# Designing a minibinder against an ester cyclase from Actinomycetes

Target sequence: MKIWQRIALGAALTATVGGLTTAGAMANGKSSGSRPDGLAAAAASHWNGSAKVAANKRVVKAFMQDVLNEHNGAHATRYLTKDMQWHGGTVGTVAGRDNVTGLMTTVVTSIPDLHTEVKDIFGQGDEVVVRLVVTGTQEGPLLGIPASGRKVQWDAIDLYKLRDGKISEEWASEDFTAFLNDTGTYKAPWIQ

Starting binder sequence: MDELEKAIEEFVKAFKEKFGEDADEDLLEAMLYGAQLIAEVYGNEEAGKKLLKFYYDKFIKKR

Here is the predicted structure of the unmutated complex.
């Protein structure tokens, strides 16, 4: 079966149905509860939460460095859950690890000098927020925008949600009006 | 979709002929998912074909 035939219909739906049997793995989320020292148990719970946040921040940083800054778009599949959801505002939602990997590959190939500079990174629970600046040169077509050959720069705030050490969802809040202006595609009214 | 399917088949053939046993199958799959995403999700088959042409020029023609 050819790869594009698998994309057309069945693989994502089949994987979704298969993923619904995770209830057994989640049955005992916390097994150590009744300690004689309630203070020690509370402290351990706090530290486990902090360690999880730190690990999640490392996964997001590794994703950004390997996939985006080193332009290994196909490596995205290593960081994403199979049911990954990517929300790009008006760009729309891209569903599934394979599709998001295709998107990342398109981005870093069309902007082969893409660089993301992290300005802030925060974590809470299963979420990581990154404030960043993206730079590069648009050498290839991107999301229907023809290759412009122009330098581009835009700000972004991206929210990542993680599950079991992998990215399961992203809300990409990207200042695409800057990108559209830089590429000569559209000049918003507030841009001189 | 007939033109996009033909473009995909030609691209896959050219990629495997260029690289043989050294073909990066993960990169190939990612490129095809990207082209299909543009064509199907954004309803723009011409943009999908142009993306495949860019990939051909970048990875196959320039080698």
């Amino acid at each position: 079966m050819k790869i594009w035939q698998r994309i057309a219909l069945g693989a994502a739906l089949t994987a979704t149905v298969g993923g619904l049997t995770t209830a057994g793995a989640m049955a005992n989320g916390k097994s150590s509860g009744s300690r004689p020292d309630g203070l020690a148990a509370a402290a351990a719970s706090h530290w486990n939460g902090s360690a999880k946040v730190a690990a999640n921040k490392r996964v997001v940083k590794a994703f950004m460095q390997d996939v985006l800054n080193e332009h290994n778009g196909a490596h995205a599949t290593r960081y994403l859950t199979k049911d990954m959801q990517w929300h790009g505002g008006t760009v729309g939602t891209v569903a599934g690890r394979d599709n998001v990997t295709g998107l990342m590959t398109t981005v870093v190939t069309s902007i082969p000098d893409l660089h993301t500079e992290v300005k802030d990174i925060f974590g809470q629970g299963d979420e990581v927020v990154v404030r960043l600046v993206v730079t590069g040169t648009q050498e290839g077509p991107l999301l229907g925008i023809p290759a412009s050959g122009r330098k581009v720069q835009w700000d972004a705030i991206d929210l990542y949600k993680l599950r079991d050490g992998k990215i399961s969802e992203e809300w990409a809040s990207e200042d695409f009006t800057a990108f559209l202006n830089d590429t000569g595609t559209y000049k918003a009214p507030w841009i001189q | 979709m007939d033109e996009l399917e033909k473009a995909i088949e030609e691209f896959v053939k050219a990629f495997k002929e260029k690289f043989g046993e050294d073909a990066d199958e993960d990169l190939l799959e990612a490129m095809l998912y990207g082209a299909q995403l543009i064509a199907e999700v954004y309803g723009n088959e011409e943009a999908g074909k142009k993306l495949l042409k860019f990939y051909y020029d970048k990875f196959i023609k320039k080698r």

All structures and binding outcomes here are computer predictions, and none has been measured.

## Step 1: Q36->E, A47->S, F59->M

Relative to the running best, here the starting design, these replacements are predicted to weaken the association. Beforehand, binder Q36 grazes target W4 and I7, A47 grazes target G144, and F59 rests on target T109. The variant has no reliable pose, so the loss cannot be traced to particular contacts.

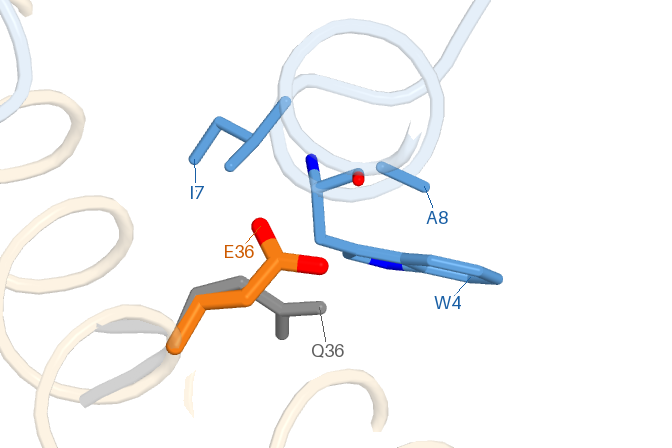
Q36->E overlaid on the earlier pose near W4, I7 and A8, with the old side chain gray, the new one orange and target residues blue. Here and below, any dashes link polar atoms that lie close in one sampled model; some don't hold up in repeat predictions, and the text doesn't count them.

## Step 2: K58->H

In a word, the prediction for K58->H is worse. In binder helix 3, lysine packs against target T109, whereas histidine only brushes T109 and P112. Binder Q36 and Y42 gain packing elsewhere without rescuing the design, which suggests that lysine's long, flexible chain suits this spot better.

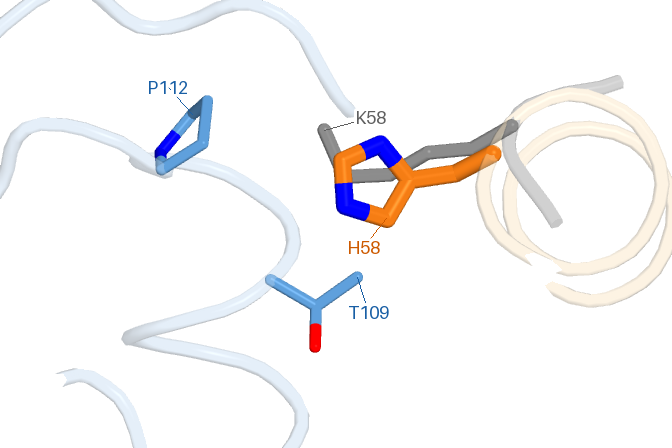
K58->H beside target T109 and P112.

## Step 3: A30->M, F59->Y, I60->L

Against the running best, the computed outcome is a large loss. Binder A30 had nestled against target A74 and T105, F59 lay on T109, and I60 had no stable contact. Methionine may crowd the space that alanine fits, but no dependable pose emerges to test this.

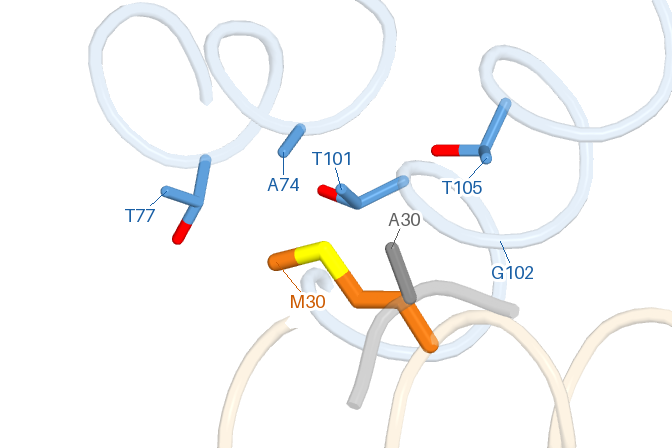
A30->M among target A74, T77, T101, G102 and T105.

## Step 4: D26->W, E29->F, L37->M

Taken together, these helix 2 replacements appear in the model to disfavor binding strongly. Binder D26 had skimmed target A74, E29 lay against I3, and L37 covered V94 and L103. Two acids become bulky aromatics while a hydrophobic contact changes shape, and without a credible pose their effects cannot be separated.

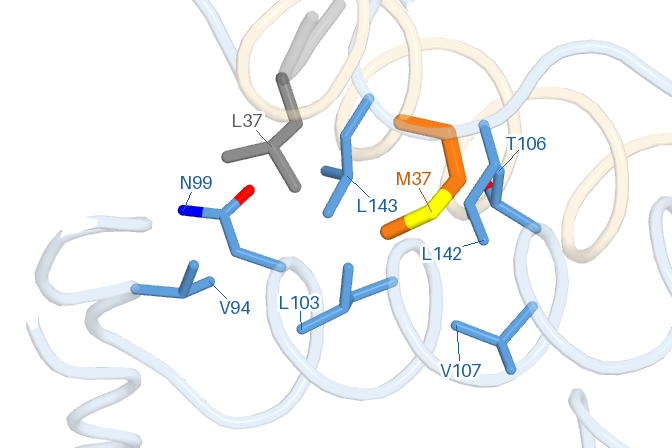
L37->M overlaid on the earlier pose near target V94, N99, L103 and L143.

## Step 5: E29->K, N44->D, L51->Q

This set is flagged for a predicted affinity gain and becomes the running best. Binder position 29 leaves target I3 and, as lysine, forms a salt bridge with target D98. Binder Y33 also picks up target N99. Loop position 44 remains off the interface, while Q51 only grazes target T106, S110 and P141, where leucine had packed on T106. The new charge pair is a plausible cause, though it is not tested alone.

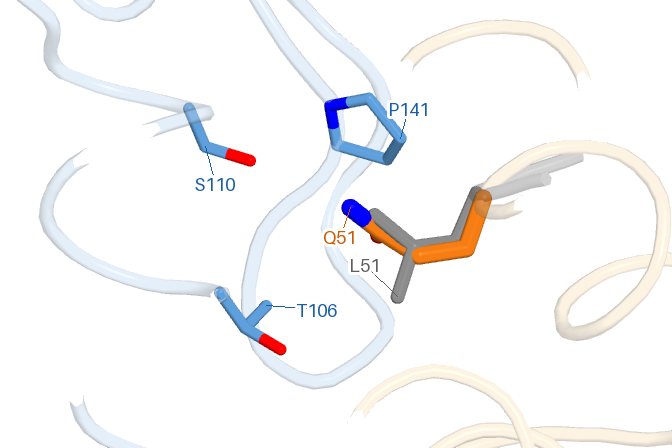
L51->Q near target T106, S110 and P141.

## Step 6: Y33->M, Y42->Q, F54->R

The prediction marks this trio as sharply affinity-reducing. Binder Y33 had covered target W4, D98 and N99 and hydrogen-bonded to Q5. Binder Y42 lay on target V91 and L143, bonding to the V91 backbone, and F54 spanned target T109, S110 and E139 to P141. No convincing pose survives, probably because so much aromatic packing goes at once.

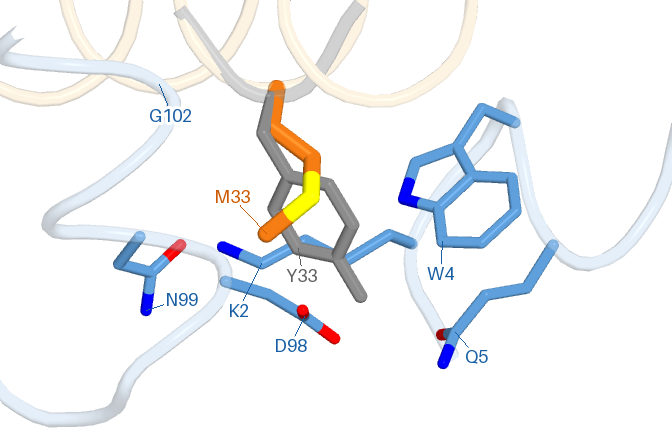
Y33->M overlaid on the earlier pose near target W4, Q5, D98 and N99.

## Step 7: Y55->F

Relative to the running best, Y55->F is predicted to strengthen the association, and it is carried forward. In binder helix 3, tyrosine hydrogen-bonds to target T106 and packs on T109. Phenylalanine gives up that bond and lies against T105, T106 and T109. Threonine offers a methyl group as well as a hydroxyl, and this patch seems to prefer nonpolar packing.

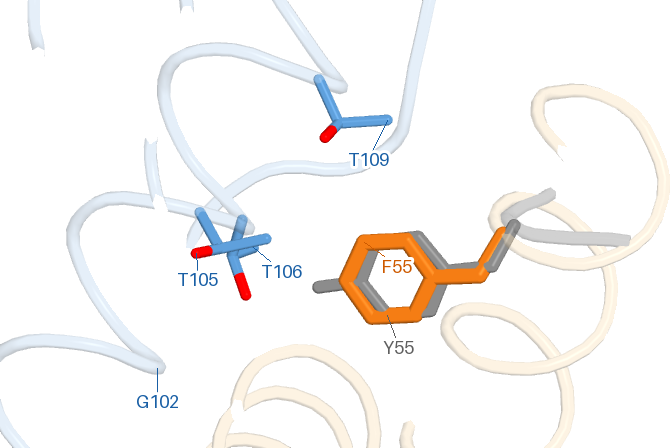
Y55->F beside target G102, T105, T106 and T109.

## Step 8: E9->D

Summed up, the modelled result for E9->D is worse. Glutamate in binder helix 1 just reaches target I3, and the shorter aspartate keeps no lasting contact. Binder I8 loses target W4 and Y33 loses N99, although L37 gains W4. Aspartate's lower helix propensity may contribute to this shift.

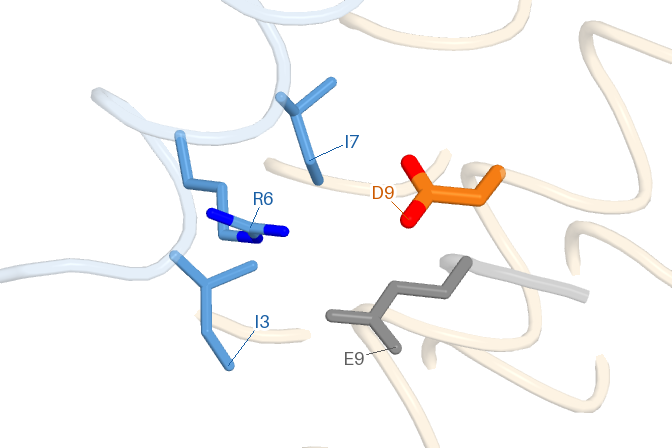
E9->D near target I3, R6 and I7.

## Step 9: F15->Y, E40->D, Y42->F

Compared with the running best, the predicted outcome is a gain, and all three replacements are kept. Binder position 15 stays off the interface, and position 40 loses a faint touch on target W4. Binder F42 gives up the hydrogen bond to the target V91 backbone but adds V94 to its packing on V91 and L143. Binder L32 and Y33 gain target W4. A plain ring plausibly suits the greasy patch around position 42, though the credit is shared.

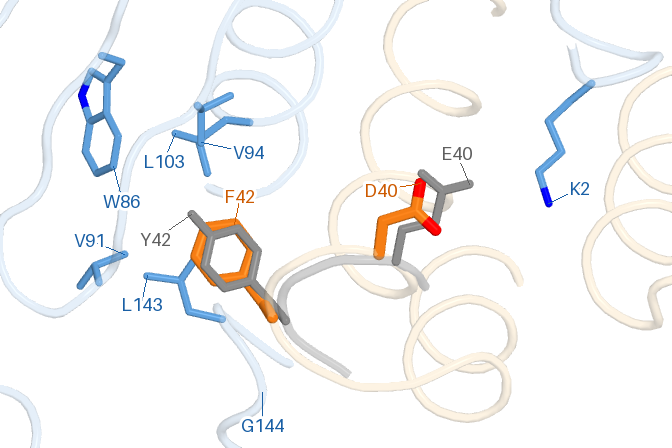
Y42->F and E40->D with target K2, V91, V94, L103 and L143.

## Step 10: D2->S, Y33->N, Q51->L

As a group, these replacements appear to disfavor binding in the prediction. Binder Y33 had spanned target W4, D98 and N99, but the smaller asparagine keeps only D98, and binder Q36 loses its hold on W4. Position 2 loses a glancing contact with target K2, while position 51 packs on target T106 either way. The missing ring is the likeliest explanation.

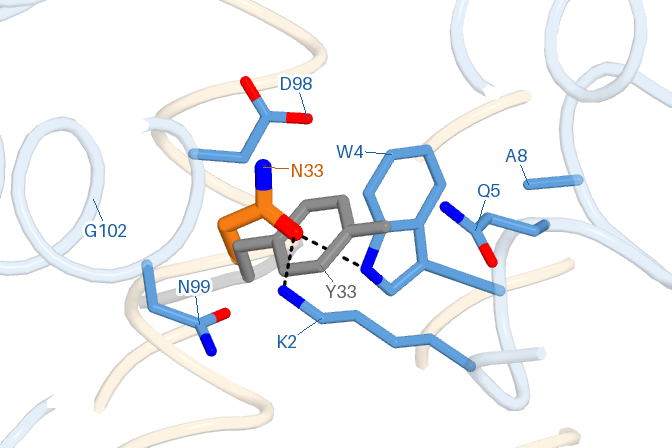
Y33->N near target W4, D98 and N99.

## Step 11: I8->D, F42->W, K58->D

The flag here is a large predicted affinity loss. Binder W42 keeps target L143 but loses V91 and V94, perhaps because it is too bulky. Binder D58 still touches target T109, but the charge reversal removes a salt bridge with E139. Binder D8 puts an acid against target W4 in place of a hydrophobe. Elsewhere, binder K29 loses its salt bridge and Q36 lets go of W4.

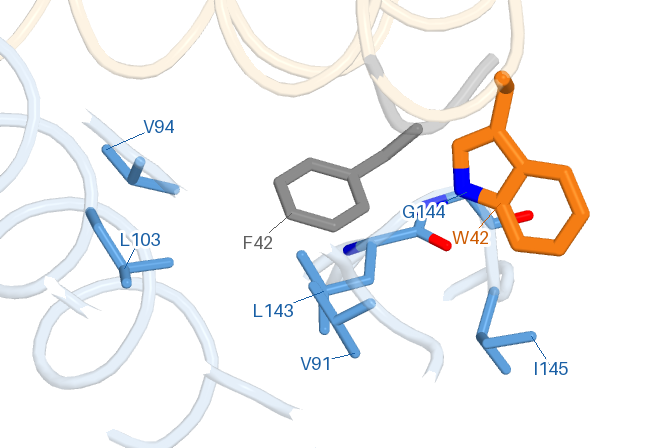
F42->W near target V91, V94, L103 and L143.

## Step 12: D2->F, E9->Q, Q51->K

These replacements are computed to be strongly affinity-reducing. Binder D2 had only brushed target K2, E9 had no persistent contact, and Q51 packed on target T106. The variant cannot be placed with confidence, and these modest contacts do not explain so large a drop.

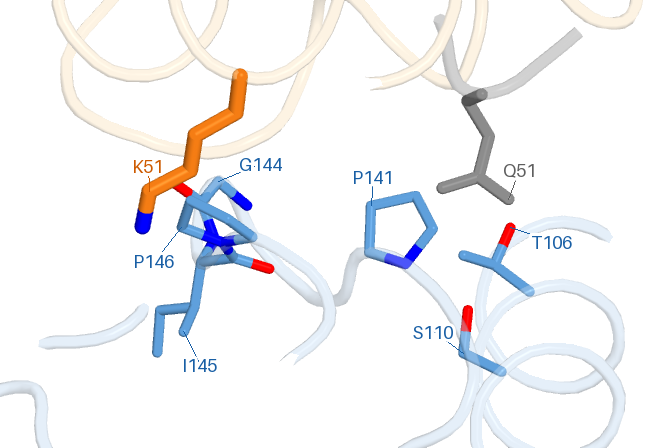
Q51->K overlaid on the earlier pose near target T106, S110 and P141.

## Step 13: K29->Y, M31->F, Q36->N

Relative to the running best, this set is predicted to weaken the association greatly. Binder Y29 abandons the salt bridge with target D98 and lies on I7 and A11. Binder N36 keeps its hydrogen bond and packing with target W4 but loses K2. Binder F31 packs on target T105 and T109, where methionine only grazed T105, while Y33 loses W4 and K58 moves from T109 to P112. The new contacts, including binder Q51 bonding to the target P141 backbone, apparently cannot repay those losses.

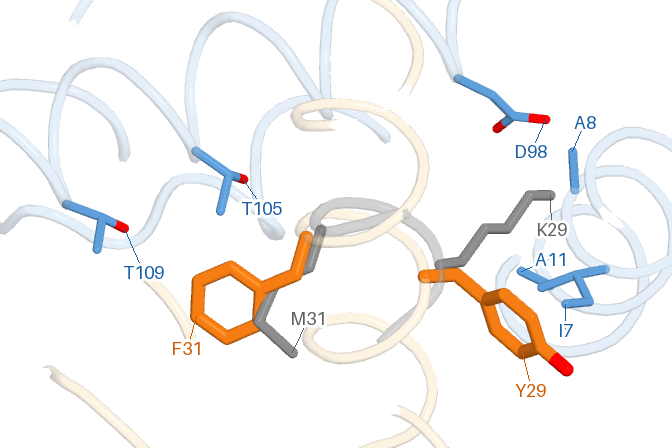
K29->Y and M31->F with target I7, A11, D98, T105 and T109.

## Step 14: A30->G, Y33->L, F54->M

In brief, the forecast is far worse. Glycine removes the binder methyl group that met target A74 and T105, and may loosen helix 2. Leucine and methionine replace the rings that covered target W4 and the E139 to P141 loop. No trustworthy pose remains, hinting that hydrophobicity without the matching shape is not enough.

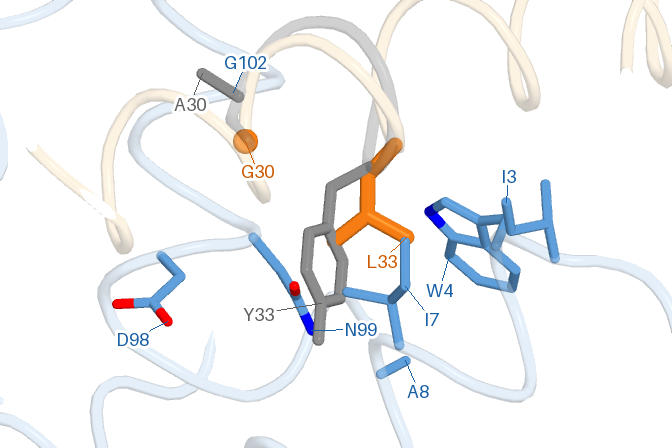
Y33->L and A30->G with target W4, D98, N99 and G102.

## Step 15: V41->I

Against the running best, the predicted outcome is a wash, so valine stays. Binder V41 has no regular contact, and isoleucine just reaches target V91. Meanwhile, binder F42 trades target V91 for G144, so the extra carbon seems merely to redistribute packing.

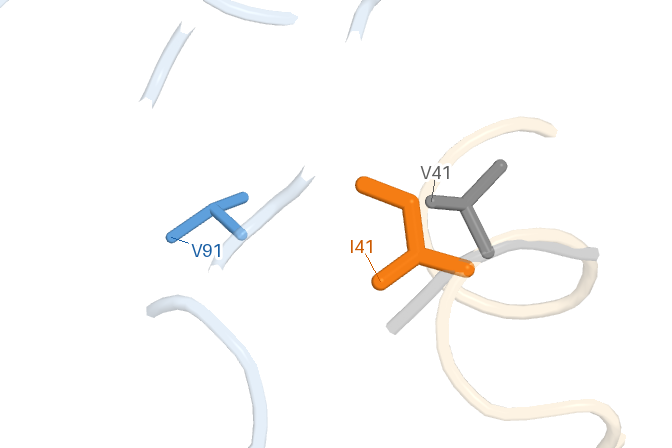
V41->I beside target V91.

## Step 16: E9->I, L27->V, L37->N

Together, these replacements appear in the model to disfavor binding heavily. Binder N37 leaves target V94 and L103 for N99, hydrogen-bonding to its backbone. Binder I9 gains target I7, position 27 keeps A74, and binder E5 gains contacts with target I3 and W4. Uncovering the hydrophobic patch probably costs more than these additions return.

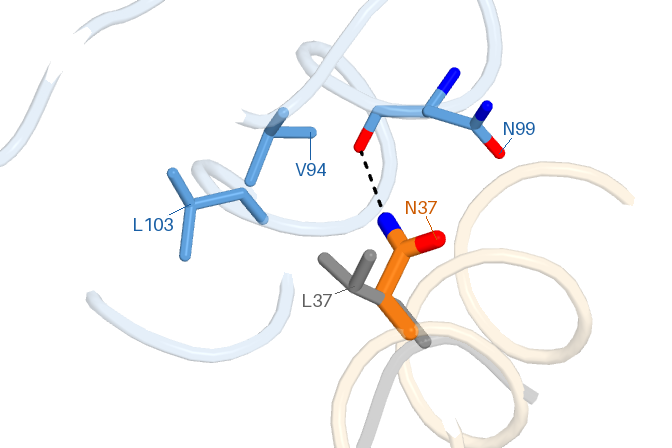
L37->N near target V94, N99 and L103.

## The resulting design

The overall best comes from step 9 and carries F15->Y, E29->K, E40->D, Y42->F, N44->D, L51->Q and Y55->F. It is predicted to bind far better than the start, with a confidently modelled interface.

Final binder sequence: MDELEKAIEEFVKAYKEKFGEDADEDLLKAMLYGAQLIADVFGDEEAGKKQLKFFYDKFIKKR

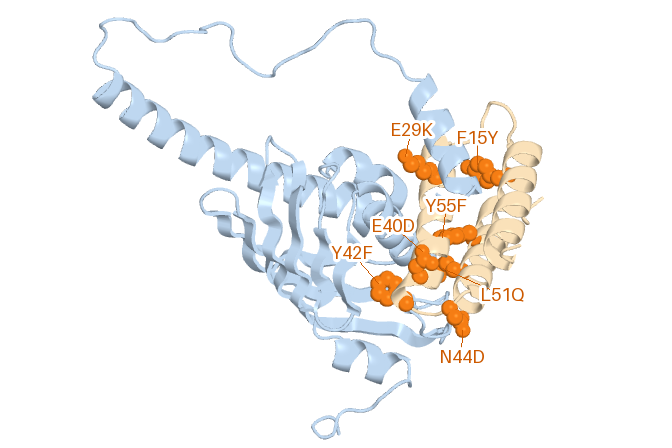
The final complex, with the target pale blue, the binder pale orange and side chains that differ from the start as orange spheres.

## What this target wants

The predictions favor nonpolar packing from binder helices 2 and 3. L37 and F42 cover the target patch of V91, V94, L103 and L143. Phenylalanines at binder 54, 55 and 59 gather around target T109, with F54 reaching the E139 to P141 loop and F55 reaching T106. Binder Y33 spans target W4, D98 and N99, with I8, L32 and the hydrogen-bonding Q36 also holding W4. A small alanine at binder 30 fits against target A74 and T105.

The favored design also pairs binder K29 and K58 with target D98 and E139. Single replacements support phenylalanine over tyrosine at binder 55, lysine over histidine at 58, and glutamate over aspartate at 9. The other preferences come from grouped replacements and are less certain. On that evidence, the predictions favor avoiding loss of the rings at binder 33 and 54, tryptophan at 42, a polar residue at 37, resizing 30, and removing either positive charge.